The binder covers a helical face near the C-terminus of the target, along with an adjoining loop. That target is an HTH MarR-type domain-containing protein from Leptospirillum ferrodiazotrophum, and the binder is an 88-residue helical miniprotein. All structures and outcomes here are computed, with none measured in the laboratory.

Target: MNSETRQQQRADNLRQHLLRTSRIINTAIVNGLHQDGFTQLKSTHTVLLSHLDLEGSSLTQIAQRAGITKQAMGRLADELAQLKYIKRTRSQTDKREFIITFTKSGLKLMNQSFQIMEVIEKRCADILGDNNFNRLLNSLQSIENKFSDNPEQ

Starting binder: MNLEEAIESLERAVERLERRVRERRRRGGGGSRRSRRRDELARELIRAARALIKAARAAAESGDYRTKRRLFFAIFQMLMRMMEYEED

Computed backbone of the complex, before any changes:
């Protein structure tokens, strides 16, 4: 394959840019957390942590948000519980369901990840300019809200 | 979690703490220095949380991303403080 053919690959679209940018940012967050002493955290663990509400979420809800099976999410939950970042308890209102909540250590992890994300976003704003960065975020939120409100997928 | 959901979580936490303080006083609990200090801390947390809720509701309407993000972090920190208070 010659270099002109590679340069003329026109398949870059919204989905591909979002996937690549998300991977770059997620790698930066996990690397930052490793430097702050959270050395056993894996990139796959962020699949659960990104969809766990501060007050807790059911395992089913987290799996649905993440787009993976409850069984696969359950394995991630087991790993994070072994690392002491979450705990799993049985729901009081539906005994067939587990509720996932953060531990104190898990909240410290999330607090540090928010600080790392702030540094990353400042770097993104330096690249784009503050106004363009803010418009980007607002545009992404608009797509998320309106696309989800119209489930013609 | 978005800012509006965080505001709702903090509102619920404030209501829980207010109920606990009211119930302790109704039972005639604690004239000790430690009990009074604990009640004073609870009232300080409630006041700060209510001020934060008010600021966050205004920011949810204004649309400025960085302000919303800063307020989300502040709510997260307040919820952590309130959970630590309740564990003691």
């Amino acid at each position: 394959m010659n270099s002109e053919t590679r340069q003329q690959q026109r398949a870059d679209n919204l989905r591909q840019h979002l996937l690549r940018t998300s991977r770059i940012i997620n790698t930066a967050i996990v690397n930052g957390l490793h430097q702050d002493g959270f050395t056993q955290l894996k990139s796959t663990h962020t699949v659960l942590l990104s969809h766990l509400d501060l007050e807790g979420s059911s395992l089913t809800q987290i799996a649905q948000r993440a787009g993976i099976t409850k069984q696969a999410m359950g394995r991630l939950a087991d790993e994070l519980a072994q690392l002491k970042y979450i705990k799993r308890t049985r729901s009081q209102t539906d005994k067939r369901e587990f509720i996932i909540t953060f531990t104190k250590s898990g909240l410290k992890l999330m607090n540090q990840s928010f600080q790392i994300m702030e540094v990353i976003e400042k770097r993104c704003a330096d690249i784009l300019g503050d106004n363009n960065f803010n418009r980007l975020l607002n545009s992404l939120q608009s797509i998320e809200n309106k696309f989800s409100d119209n489930p013609e997928q | 979690m978005n800012l509006e959901e965080a505001i709702e979580s903090l509102e619920r936490a404030v209501e829980r703490l207010e109920r606990r303080v009211r119930e302790r006083r109704r039972r005639g609990g604690g004239g000790s220095r430690r009990s009074r200090r604990r009640d004073e801390l609870a009232r300080e947390l409630i006041r700060a949380a209510r001020a934060l809720i008010k600021a966050a509701r205004a920011a949810a309407e204004s649309g400025d991303y960085r302000t919303k993000r800063r307020l989300f972090f502040a709510i997260f920190q307040m919820l952590m403080r309130m959970m630590e208070y309740e564990e003691d």

Each round mutates the baseline, the best binder so far.

Problem. What follows from S9→A in helix 1 and F76→A in helix 3?

Solution. The prediction is about level, so the baseline stays. S9 only grazed the target's E55. F76 lay against target L54, M110, N111 and F114, of which alanine keeps only F114. The binder shifts, and new contacts from its F73 and M80 may compensate.

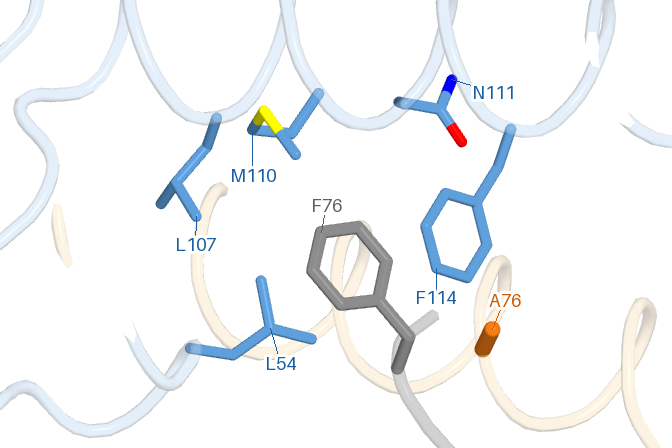
F76→A near target L54, M110, N111 and F114, with the old side chain gray, the new one orange and target residues blue. Throughout, dashed lines are the polar contacts of just the one model drawn; some don't hold up in repeat predictions, and the text doesn't count them.

Problem. How do R69→Y and F73→R, both in helix 3, fare?

Solution. The pair comes out ahead in the prediction and becomes the baseline. Position 69 trades a salt bridge with target E121 for contact with F114, M117 and E118, plus a hydrogen bond to F114's backbone. R73 still touches target F114, reaches Q115 and forms a salt bridge with E118, which phenylalanine could only lean against. Ring and charge each seem better placed, though their contributions cannot be separated.

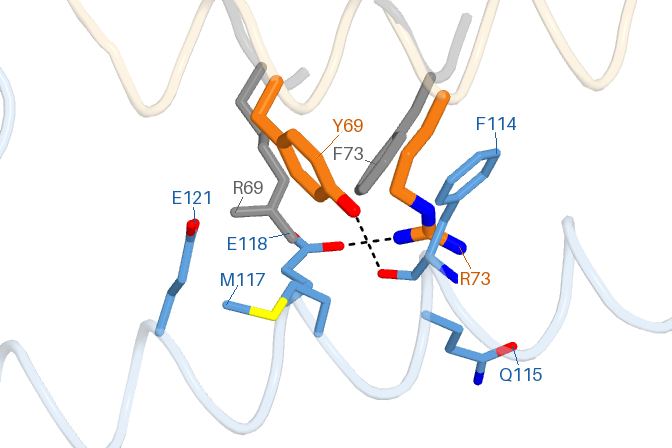
R69→Y and F73→R beside target F114, M117, E118 and E121.

Problem. What about Y69→R, R73→Y and M83→Y along helix 3?

Solution. This variant comes out behind in the prediction. R69 recovers the bridge to target E121 but leaves F114 and M117, while Y73 cannot pair ionically with E118. Y83 touches target L107, as methionine did. The likely cost is undoing the previous arrangement.

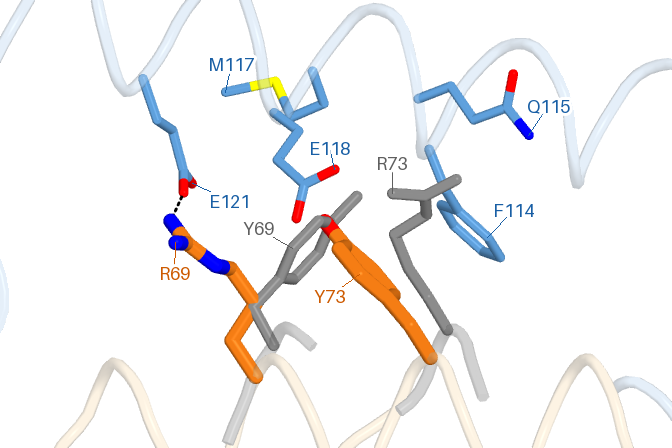
Y69→R and R73→Y beside target F114, M117, E118 and E121.

Problem. Does the binder gain from R12→K in helix 1 and R66→S in helix 3?

Solution. The prediction puts it behind. The arginines formed salt bridges with target E55 and D130, respectively, and neither replacement holds a lasting contact. Lysine preserves the charge, but perhaps lacks arginine's reach and hydrogen-bonding geometry.

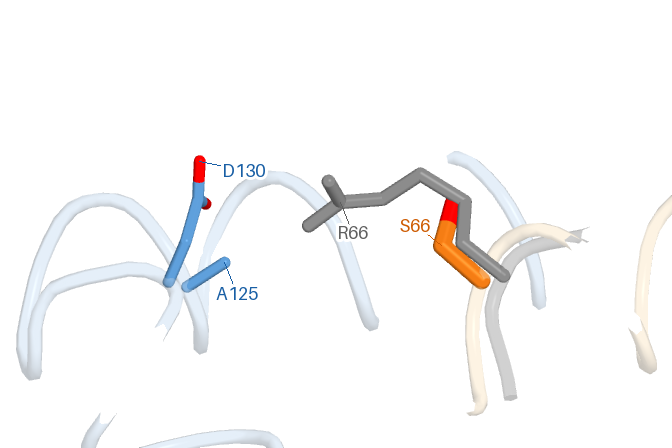
R66→S near target A125 and D130.

Problem. What if R66→S accompanies A13→G in helix 1 and F76→V in helix 3?

Solution. Together they come out ahead in the prediction, and all are carried forward. Position 13 stays off the target. V76 gives up target M110 but retains L54, L107, N111 and F114, so a compact hydrophobic group appears sufficient. Binder S9 now meets target L54, and Y69's hydrogen bond moves to target E121. The D130 bridge is evidently dispensable here, which casts suspicion on R12→K in the previous round.

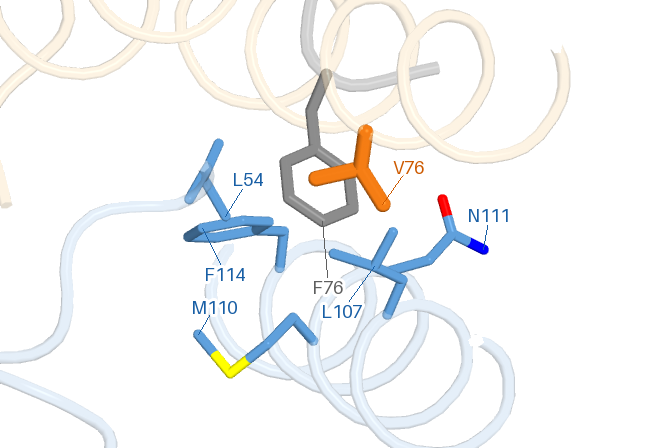
F76→V among target L54, L107, M110, N111 and F114.

Problem. Where do A6→F in helix 1 and M83→Q in helix 3 leave the design?

Solution. They leave it behind in the prediction. F6 extends alanine's marginal contact with target L54 and reaches F114, but binder V76 loses N111 and F114, and Q77 loses its hydrogen bond to N111. Polar Q83 leaves target T103 and K104, merely brushing L107. Crowding by the ring or the loss of methionine could be responsible.

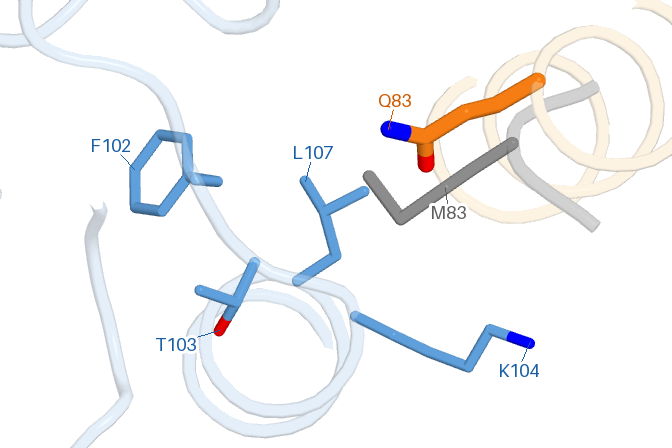
M83→Q near target T103, K104 and L107.

Problem. How does S9→V in helix 1 work with K68→Q in helix 3?

Solution. The result is far behind in the prediction. S9 touched target L54 and hydrogen-bonded to E55; valine, lacking a hydroxyl, only rests against E55. Neutral Q68 forfeits a salt bridge with target E121. The binder shifts, possibly because both polar anchors are gone.

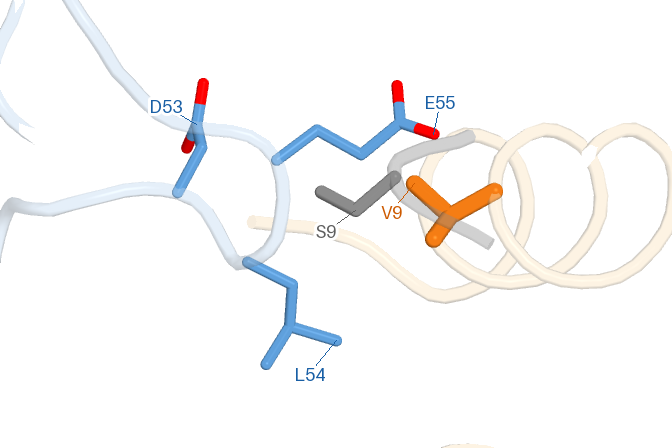
S9→V beside target D53, L54 and E55.

Problem. What do M80→K and E87→N, late in helix 3, do?

Solution. They come out far behind in the prediction. M80 lay against target L107 and K108, whereas lysine touches only K104, and Q77's bond to target N111 disappears. Neither residue at 87 holds a contact. A positive charge plausibly suits this lysine-flanked patch poorly.

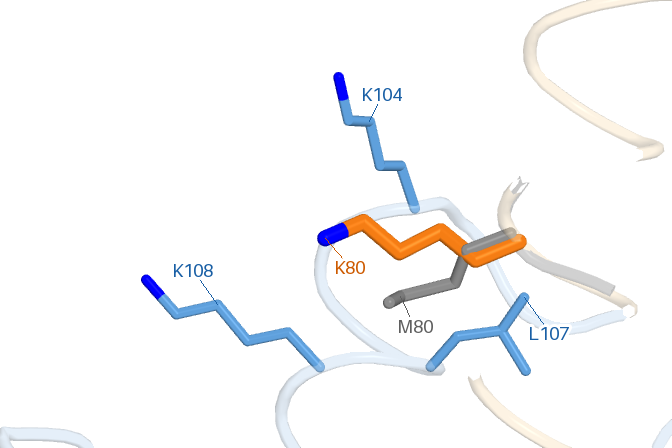
M80→K near target K104, L107 and K108.

Problem. What happens with S9→K in helix 1 and Y69→A and L79→I in helix 3?

Solution. The design falls far behind in the prediction, with no reliable placement on the target. In the baseline, S9 and L79 meet target L54, S9 bonds to E55, and Y69 spans F114, M117, E118 and E121. Removing that ring is a reasonable suspect, but the new contacts are unknown.

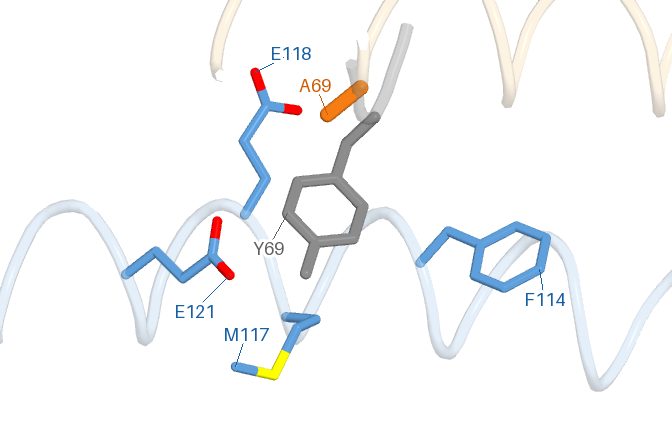
Y69→A with target F114, M117, E118 and E121.

Problem. What is the effect of A6→V and E15→A in helix 1?

Solution. This pair comes out ahead in the prediction and joins the baseline. V6 settles against target L54, which alanine only grazed, suggesting that a modest hydrophobic addition fits. Position 15 makes no lasting contact either way, although alanine could help by favoring the helix.

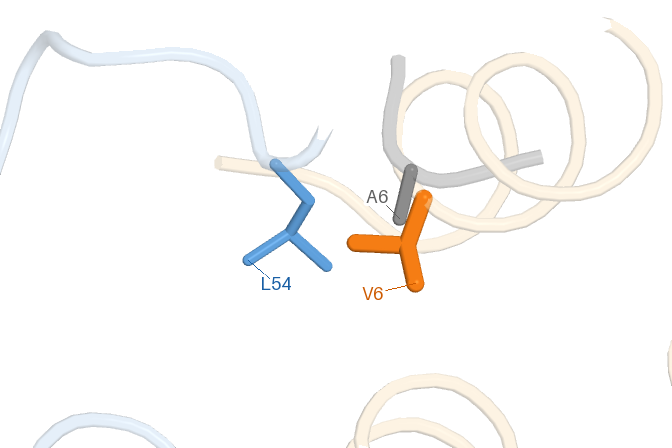
A6→V beside target L54.

Problem. How do S9→N in helix 1 and A59→V in helix 2 compare with that?

Solution. They land far behind in the prediction. N9 adds target L54 to serine's contact with E55, position 59 stays off the interface, and Q77 loses its bond to target N111. These contacts do not explain so large a drop.

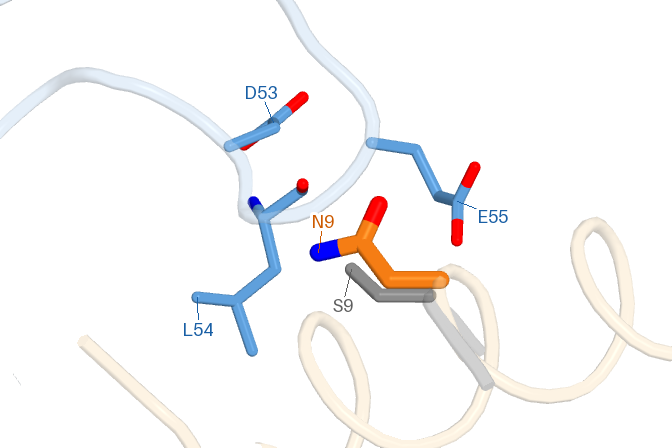
S9→N beside target D53, L54 and E55.

Problem. What comes of Y65→S, S66→Y and R70→N, early in helix 3?

Solution. The variant comes out far behind in the prediction, and its position on the target is uncertain. Baseline Y65 covers target E121, K122 and A125, S66 hydrogen-bonds to E118, and R70 just brushes E118. Swapping large and small side chains may spoil the fit.

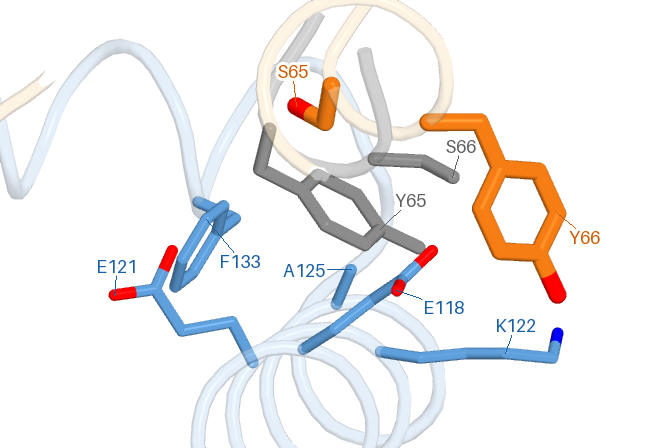
Y65→S and S66→Y near target E118, E121, K122 and A125, with the variant overlaid on the earlier design's pose.

Problem. What do Y65→D and Y69→F in helix 3 bring?

Solution. The prediction places them behind. D65 abandons target E121, K122 and A125, and its charge may be unwelcome near E121. F69 preserves tyrosine's packing but cannot hydrogen-bond to E121. Binder K68 gains a bridge to that glutamate, while Q77 loses its bond to target N111.

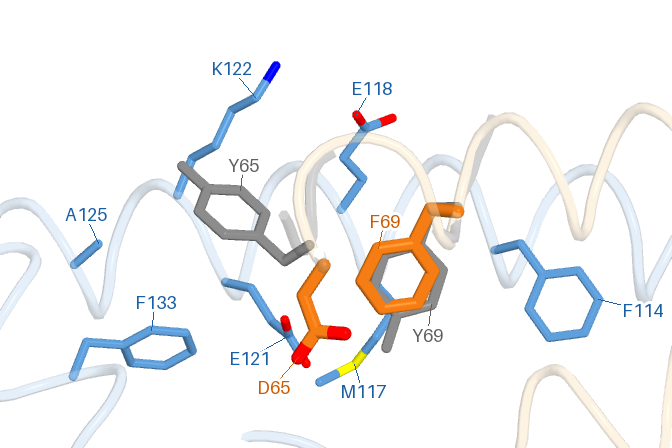
Y65→D and Y69→F near target F114, M117, E121, K122 and A125.

Problem. How do the amides R73→Q and M83→N perform in helix 3?

Solution. They come out behind in the prediction. Q73 still touches target N111 and Q115 but lacks the charge to bridge to E118. N83 withdraws from target T103 and K104, much as glutamine did. Q77's hydrogen bond also goes, so several losses may contribute.

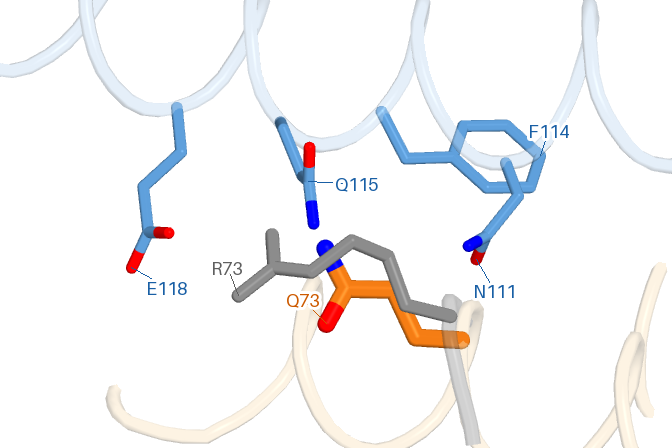
R73→Q beside target N111, Q115 and E118.

Problem. What about G63→A in a loop, with Q77→E and M80→I in helix 3?

Solution. The prediction is roughly even, and the baseline stands. Position 63 remains off the target. E77 preserves the hydrogen bond to target N111, while I80 keeps L107 and K108 and adds K104. Both substitutes appear able to do their predecessors' jobs.

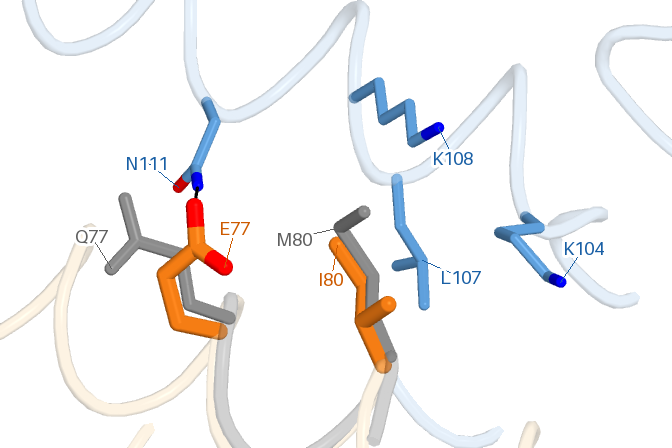
Q77→E and M80→I beside target K104, L107, K108 and N111.

Problem. What results from R12→Y in helix 1, with S66→D and R73→M in helix 3?

Solution. The combination comes out far behind in the prediction. Y12 loses target E55, and D66 loses the hydrogen bond to E118. M73 touches target F114 and Q115 but cannot bridge to E118, while binder Y69 leaves M117 and E121. Adding negative charge while removing positive charge probably suits this acidic surface poorly.

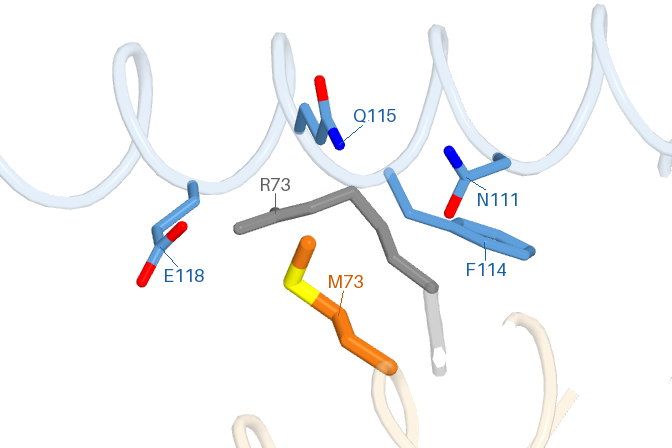
R73→M beside target F114, Q115 and E118.

The best design overall carries A6→V, A13→G, E15→A, R66→S, R69→Y, F73→R and F76→V. It comes out far ahead of the start in the prediction, with a confidently modelled interface.

Final binder: MNLEEVIESLERGVARLERRVRERRRRGGGGSRRSRRRDELARELIRAARALIKAARAAAESGDYSTKYRLFRAIVQMLMRMMEYEED

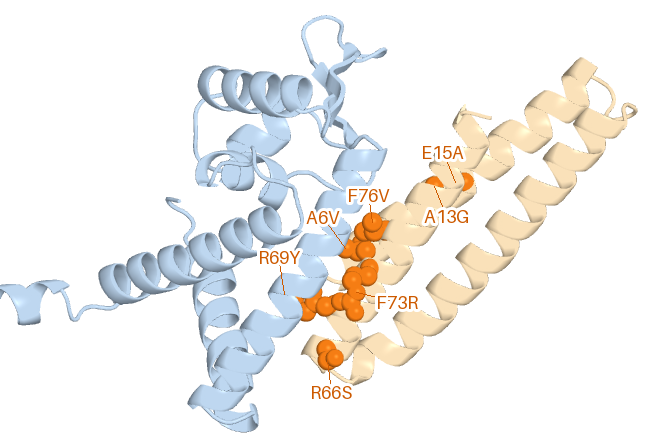
The final complex, with the target pale blue, the binder pale orange and side chains that differ from the start as orange spheres.

Although no mutation was tested alone, the predictions favor a hydrophobic center with polar partners around it. Binder V6, V76 and L79 cover target L54, V76 and F72 meet F114, and M80 or I80 covers L107. Methionine is preferred at 83, beside target T103 and K104. Along the target's acidic stretch, the predictions favor tyrosines at 65 and 69, with R73 and S66 engaging E118. They also favor a hydrogen-bonding side chain at 77 for target N111, and S9 and R12 beside target E55.

The changes to avoid, judging by the combinations that fall behind in the prediction, are larger residues at 9, a bulky ring at 6, aspartate at 65 or 66, lysine at 80, amides at 83, and loss of the ring at 69 or the charge at 73.